Engineer: The target is a GIY-YIG nuclease family protein from an unclassified Streptococcus.

Target sequence: MVKETKAYLYVLRCRDNSLYTGYTTNIDRRLKTHQTGKGAKYTKSRLPVELIYWESFDSKSQAMSAESLFKQKTRRQKLDYIASKTASFKD

Starting binder: NMAKVRRAARIMRNRAKEQFSPDGGELAKKQAVKMYIRRIKDIDRYMKKHGLELSPEAKELLEKLKGASYEEQIKLILRILELIENQ

Analyst: Every structure and outcome here comes from computed predictions, not from measurements.

Engineer: Taking the starting binder as the template, is its M35N mutant a stronger binder?

Analyst: No, it is predicted to be weaker. M35, in the binder's second helix, rests against target T86, whereas asparagine only grazes target E50, L51 and I52. Binder Q31 also loses its hold on target I52. A short polar side chain probably cannot replace methionine's nonpolar reach.

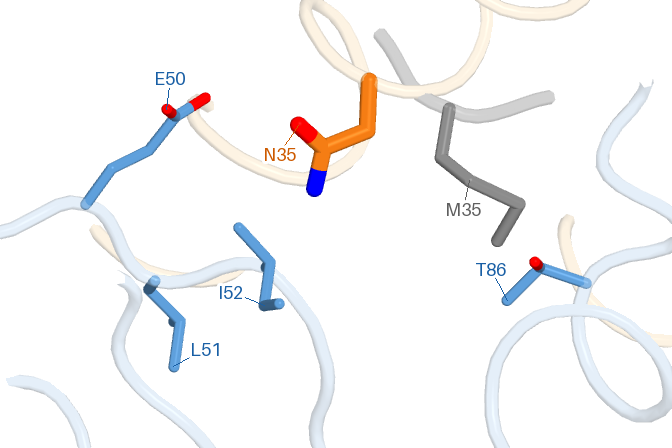
M35N, with the old side chain in gray, the new one in orange, and target E50, L51, I52 and T86 in blue. Each close-up shows one of several predicted models, with close polar atoms joined by dashes; a bond that most other predictions lack is treated as absent in the text.

Engineer: Does A28W/Y46R outperform the template?

Analyst: No, it underperforms in the prediction. In the template's second helix, A28 nestles against target I27 and W54, and Y46 lies against target F89. The mutant cannot be placed reliably on the target. Tryptophan may be too bulky, but either mutation could be responsible.

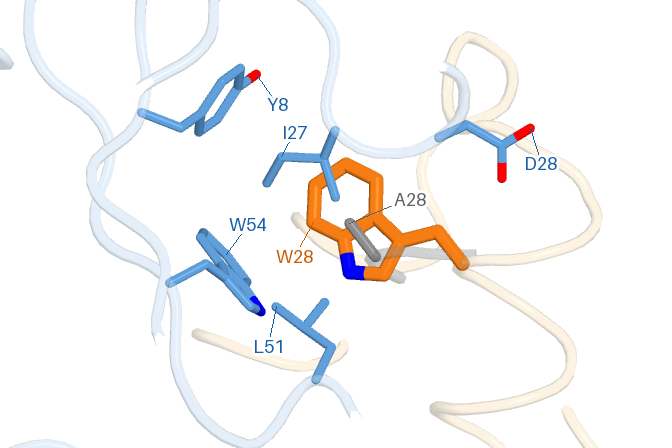
A28W with target Y8, I27, D28, L51 and W54.

Engineer: What does G24Q do to affinity?

Analyst: It raises predicted affinity. G24, in the loop between the binder's first two helices, hardly reaches target Y8. Glutamine hydrogen-bonds to that tyrosine and packs against both it and target W54, apparently using aromatic surface that glycine leaves bare. G24Q joins the template.

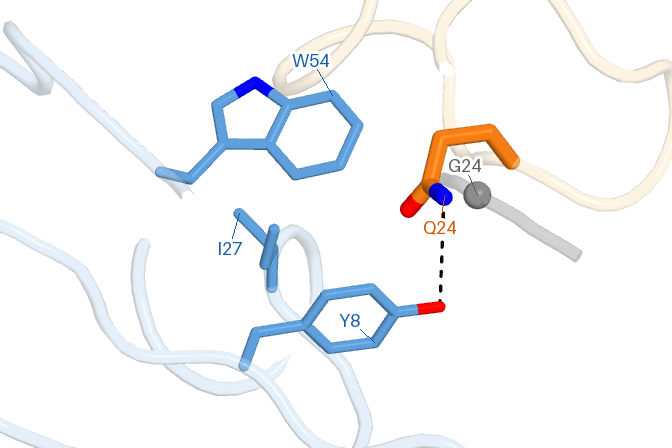
G24Q with target Y8, I27 and W54.

Engineer: Does A28M/R39I make the binder less sticky?

Analyst: Yes, less sticky as modelled. M28 still touches target I27 and W54 but loses the backbone hydrogen bond to the latter. Further along the second helix, I39 stays against target T86, yet cannot make arginine's hydrogen bonds to it and misses target S88. Both changes could contribute.

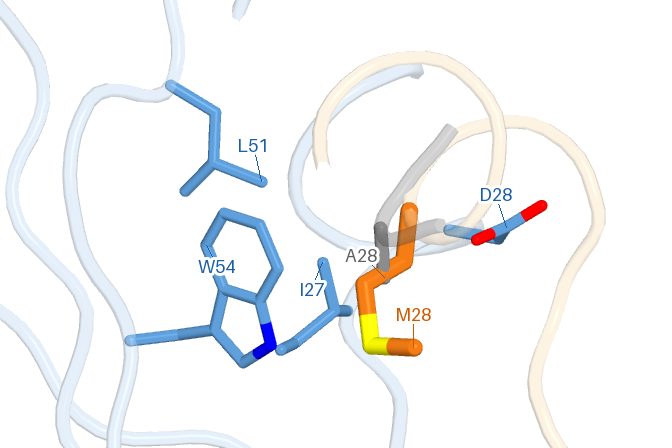
A28M with target I27, D28, L51 and W54.

Engineer: Is D42Y a stronger binder than the template?

Analyst: No, it is computed to be weaker. D42, in the second helix, only skims target S88 and F89, while tyrosine packs against that phenylalanine and hydrogen-bonds to its backbone. However, binder A28 and Q31 lose hydrogen bonds to target W54 and I52, respectively, so the local gain may shift the fit elsewhere.

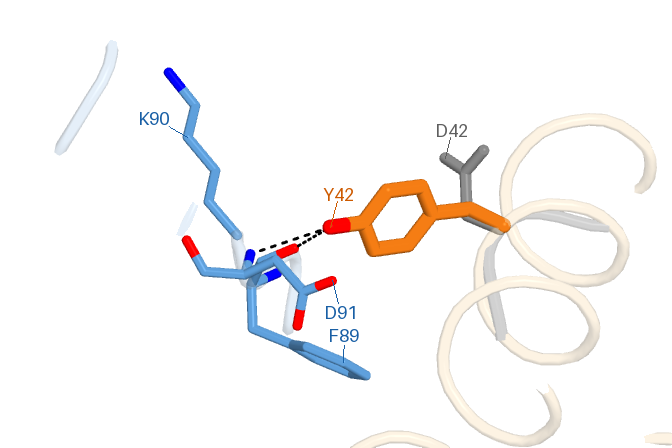
D42Y with target F89, K90 and D91, the old binder overlaid on the new pose.

Engineer: Does R15Q outperform the template?

Analyst: No, it is predicted to underperform. In this template, R15 reaches from the first helix to hydrogen-bond with the backbone of target K85. Glutamine scarcely touches that residue, probably because it is shorter. Binder M12 also comes away from target A87.

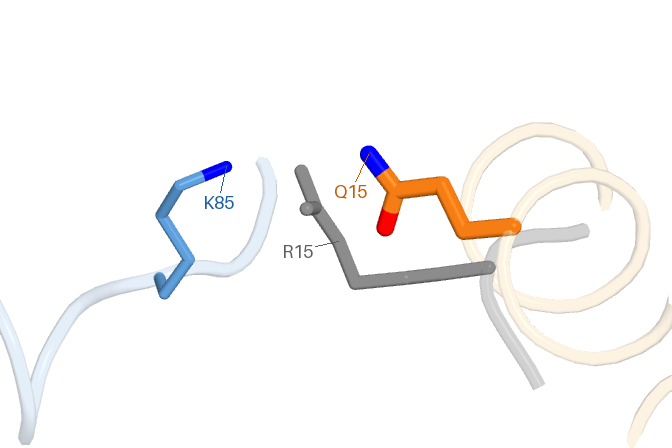
R15Q with target K85.

Engineer: What does A28S/K49Q do to affinity?

Analyst: It sharply reduces predicted affinity. S28 adds a hydrogen bond to target D28 but gives up alanine's packing against target I27 and W54. Q49, late in the second helix, loses only a glancing contact with target D91. Lost nonpolar packing seems the likelier cause, though neither mutation appears alone.

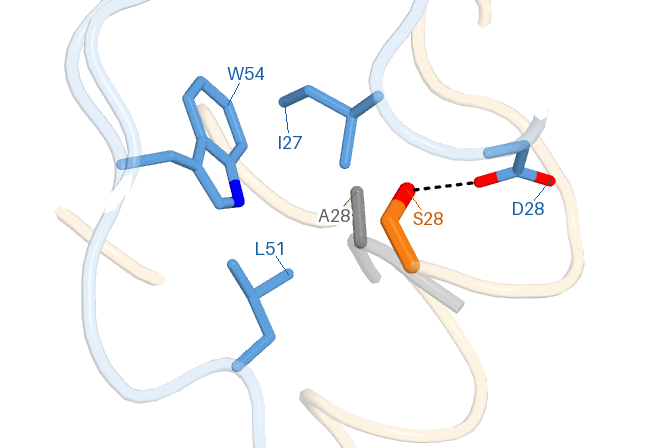
A28S with target I27, D28, L51 and W54.

Engineer: Does L27F make the binder less sticky?

Analyst: Yes, far less sticky in the model. L27, near the start of the second helix, lies against target D28, L31 and K32. Phenylalanine loses the lysine contact, and binder Q31 parts from target I52. The rigid ring may seat poorly against this target helix.

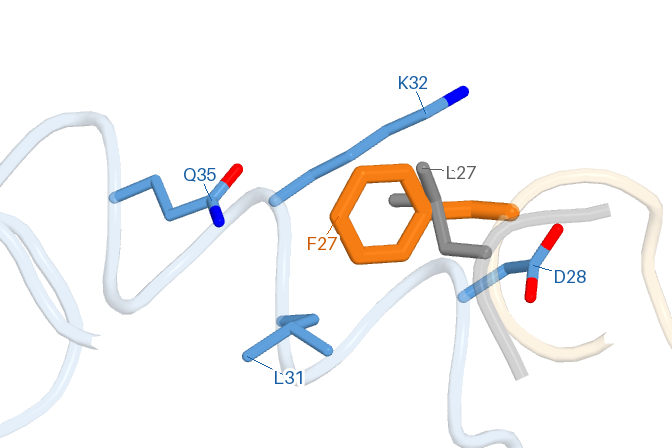
L27F with target D28, L31, K32 and Q35.

Engineer: Is I11L/A28F a stronger binder?

Analyst: No, weaker by prediction. In the first helix, L11 keeps target A87 and adds T86, while binder F28 adds target L51 to alanine's packing partners. But binder Q24, L27 and Q31 lose their packing against target W54, D28 and L51, respectively. The large ring may gain contact at its neighbors' expense.

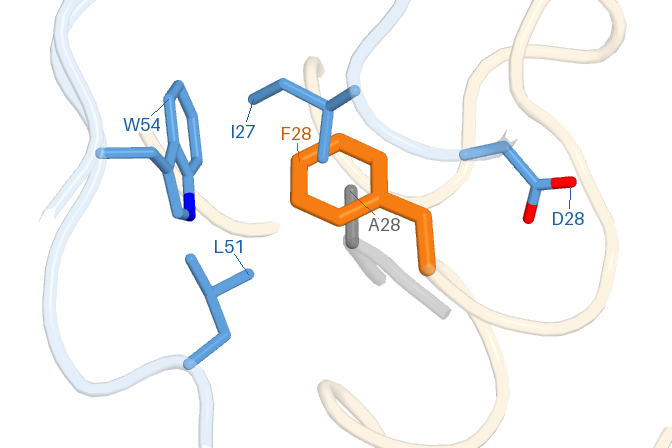
A28F with target I27, D28, L51 and W54.

Engineer: Does I11F/D42F outperform the template?

Analyst: No, it is expected to underperform. F11 loses isoleucine's contact with target A87 and finds no lasting replacement, while F42 settles against target F89. That loss may outweigh the gain, although D42Y already suggests that a ring at binder position 42 need not help.

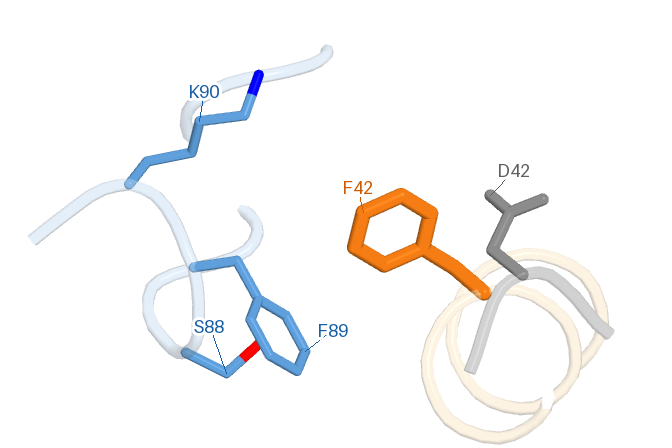
D42F with target S88, F89 and K90.

Engineer: What does Q24K/E26R do to affinity?

Analyst: It reduces computed affinity. K24 still packs against target Y8 and W54, but loses the hydrogen bond to the tyrosine and brings positive charge near target K6. R26, opening the second helix, keeps the backbone bond to target D28. Repulsion and the missing bond are plausible causes.

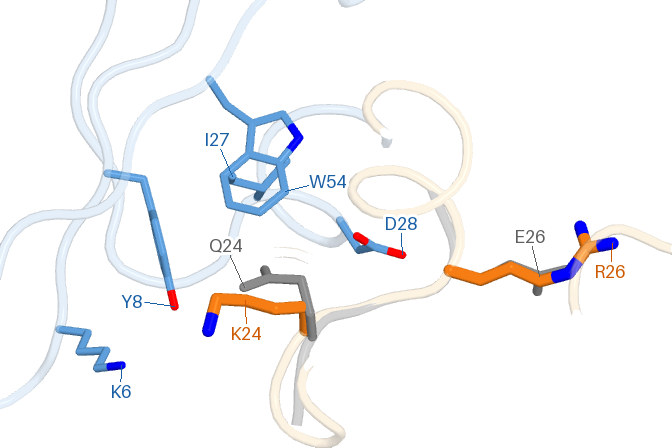
Q24K/E26R with target K6, Y8, D28 and W54.

Engineer: Does L27I/A28D make the binder less sticky?

Analyst: Yes, it is predicted to be much less sticky. Template L27 and A28 both pack against the target and bond to its D28 through their backbones. The mutant has no dependable pose to compare. Aspartate would plausibly be unwelcome beside the target's nonpolar I27 and acidic D28.

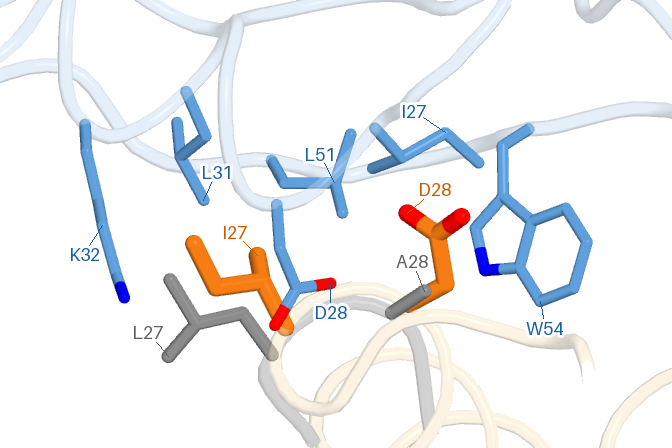
L27I/A28D overlaid on the earlier design's pose, with target I27, D28, L31, K32 and W54.

Engineer: Is A8V/E26R a stronger binder?

Analyst: No, it is modelled as weaker. V8, in the first helix, keeps target F89 and adds S88, and binder R26 retains its backbone bond. Binder M12 loses target A87, and binder R39 loses a hydrogen bond to target T86. E26R appears in two weaker mutants, but never alone, so its role is uncertain.

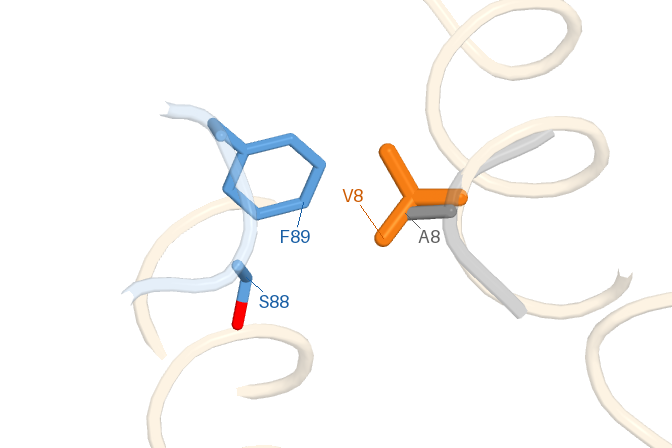
A8V with target S88 and F89, the old binder overlaid on the new pose.

Engineer: Does K34E outperform the template?

Analyst: No, they are predicted to perform alike. K34, in the second helix, forms a salt bridge with target E50, and glutamate has no consistent contact. That bridge apparently contributes little, as is common for exposed charge pairs. The template still carries only G24Q.

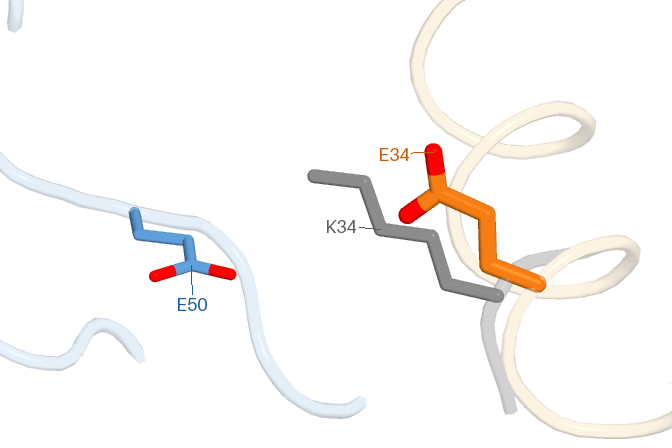
K34E with target E50.

Engineer: What does M12Q/Q31A do to affinity?

Analyst: It greatly raises predicted affinity. In the first helix, Q12 replaces methionine's packing against target A87 with hydrogen bonds to the backbones of target T86 and A87. In the second, A31 keeps target L51 but gives up glutamine's bonds to target I52 and W54, while binder M35 gains packing against target L51 and I52.

The new amide may secure one end while alanine makes room for methionine, though their contributions cannot be separated. Binder Q24 and A28 also lose hydrogen bonds to target Y8 and W54, respectively, so lost bonds alone are a poor guide. Both mutations join the template.

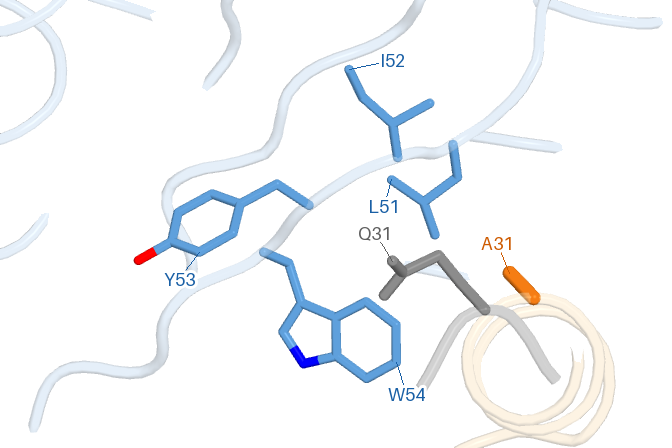
Q31A with target L51, I52, Y53 and W54.

Engineer: Does M35W make this template less sticky?

Analyst: Yes, less sticky in the prediction. M35 now lies against target L51, I52 and W54, whereas tryptophan meets target Y53 and T86 instead. Binder Q12 also loses its bond to target A87. A flexible chain seems to fit this strand better than a broad ring.

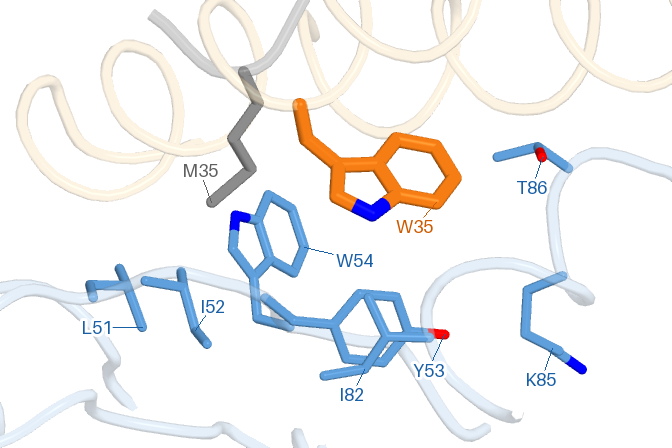
M35W with target L51, I52, Y53, W54 and T86.

Engineer: Is L27I/A32S a stronger binder?

Analyst: No, it is predicted to be weaker. Binder I27 keeps leucine's contacts with target D28 and adds target L31. In the same helix, S32 trades alanine's packing against target W54 for a hydrogen bond. That ring may prefer a nonpolar neighbor, but the contacts do not clearly explain the result.

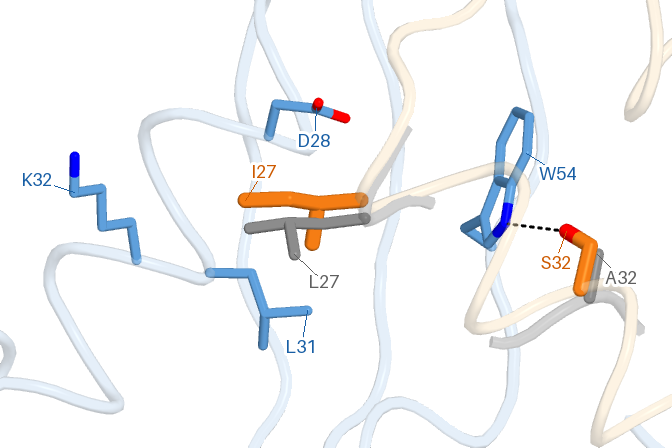
L27I/A32S with target D28, L31, K32 and W54.

Engineer: Does R39I on its own outperform the template?

Analyst: No, it underperforms as modelled. Both side chains touch target T86, but with isoleucine, binder Q12 loses both bonds to the target backbone and binder I11 leaves target A87. Arginine may help hold this stretch of the target where the first helix can reach it.

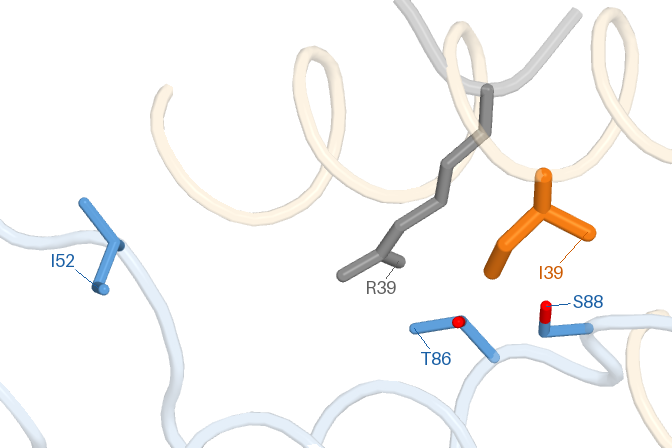
R39I with target I52, T86 and S88.

Engineer: Which design is best overall?

Analyst: M12Q/G24Q/Q31A, which is predicted to bind far better than the starting binder, with a confidently modelled interface.

Final sequence: NMAKVRRAARIQRNRAKEQFSPDQGELAKKAAVKMYIRRIKDIDRYMKKHGLELSPEAKELLEKLKGASYEEQIKLILRILELIENQ

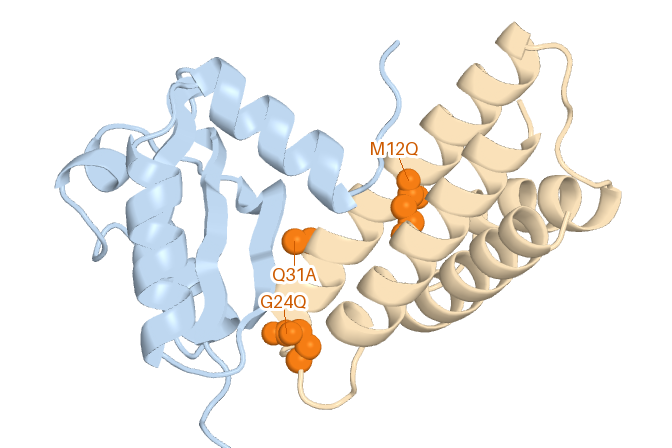
The final complex, with the target in pale blue, the binder in pale orange, and side chains changed from the start as orange spheres.

Engineer: What does this target want from a binder?

Analyst: Around target I27, L51, I52 and W54, the predictions favor compact nonpolar packing: alanines at binder positions 28, 31 and 32, with flexible methionine at 35. The evidence for those alanines comes only from paired mutations. Nearby, they favor glutamine at binder position 24 against target W54, and leucine at 27, where the second helix's backbone bonds to target D28.

Along target T86 to F89, they favor long hydrogen-bonding side chains, binder Q12 and R39. Binder I11 covers target A87, and binder K4, A8, I43 and Y46 surround target F89. Binder R15, E18 and Q19 add hydrogen bonds to the target strand at W54 and S56.

The predictions argue against bulky or polar residues at binder position 28, aromatic rings at 27, 35 or 42, and shorter replacements for R15, M35 or R39. Positive charge near target K6 is also suspect. An added contact seems worthwhile only when the rest of the interface still fits around it.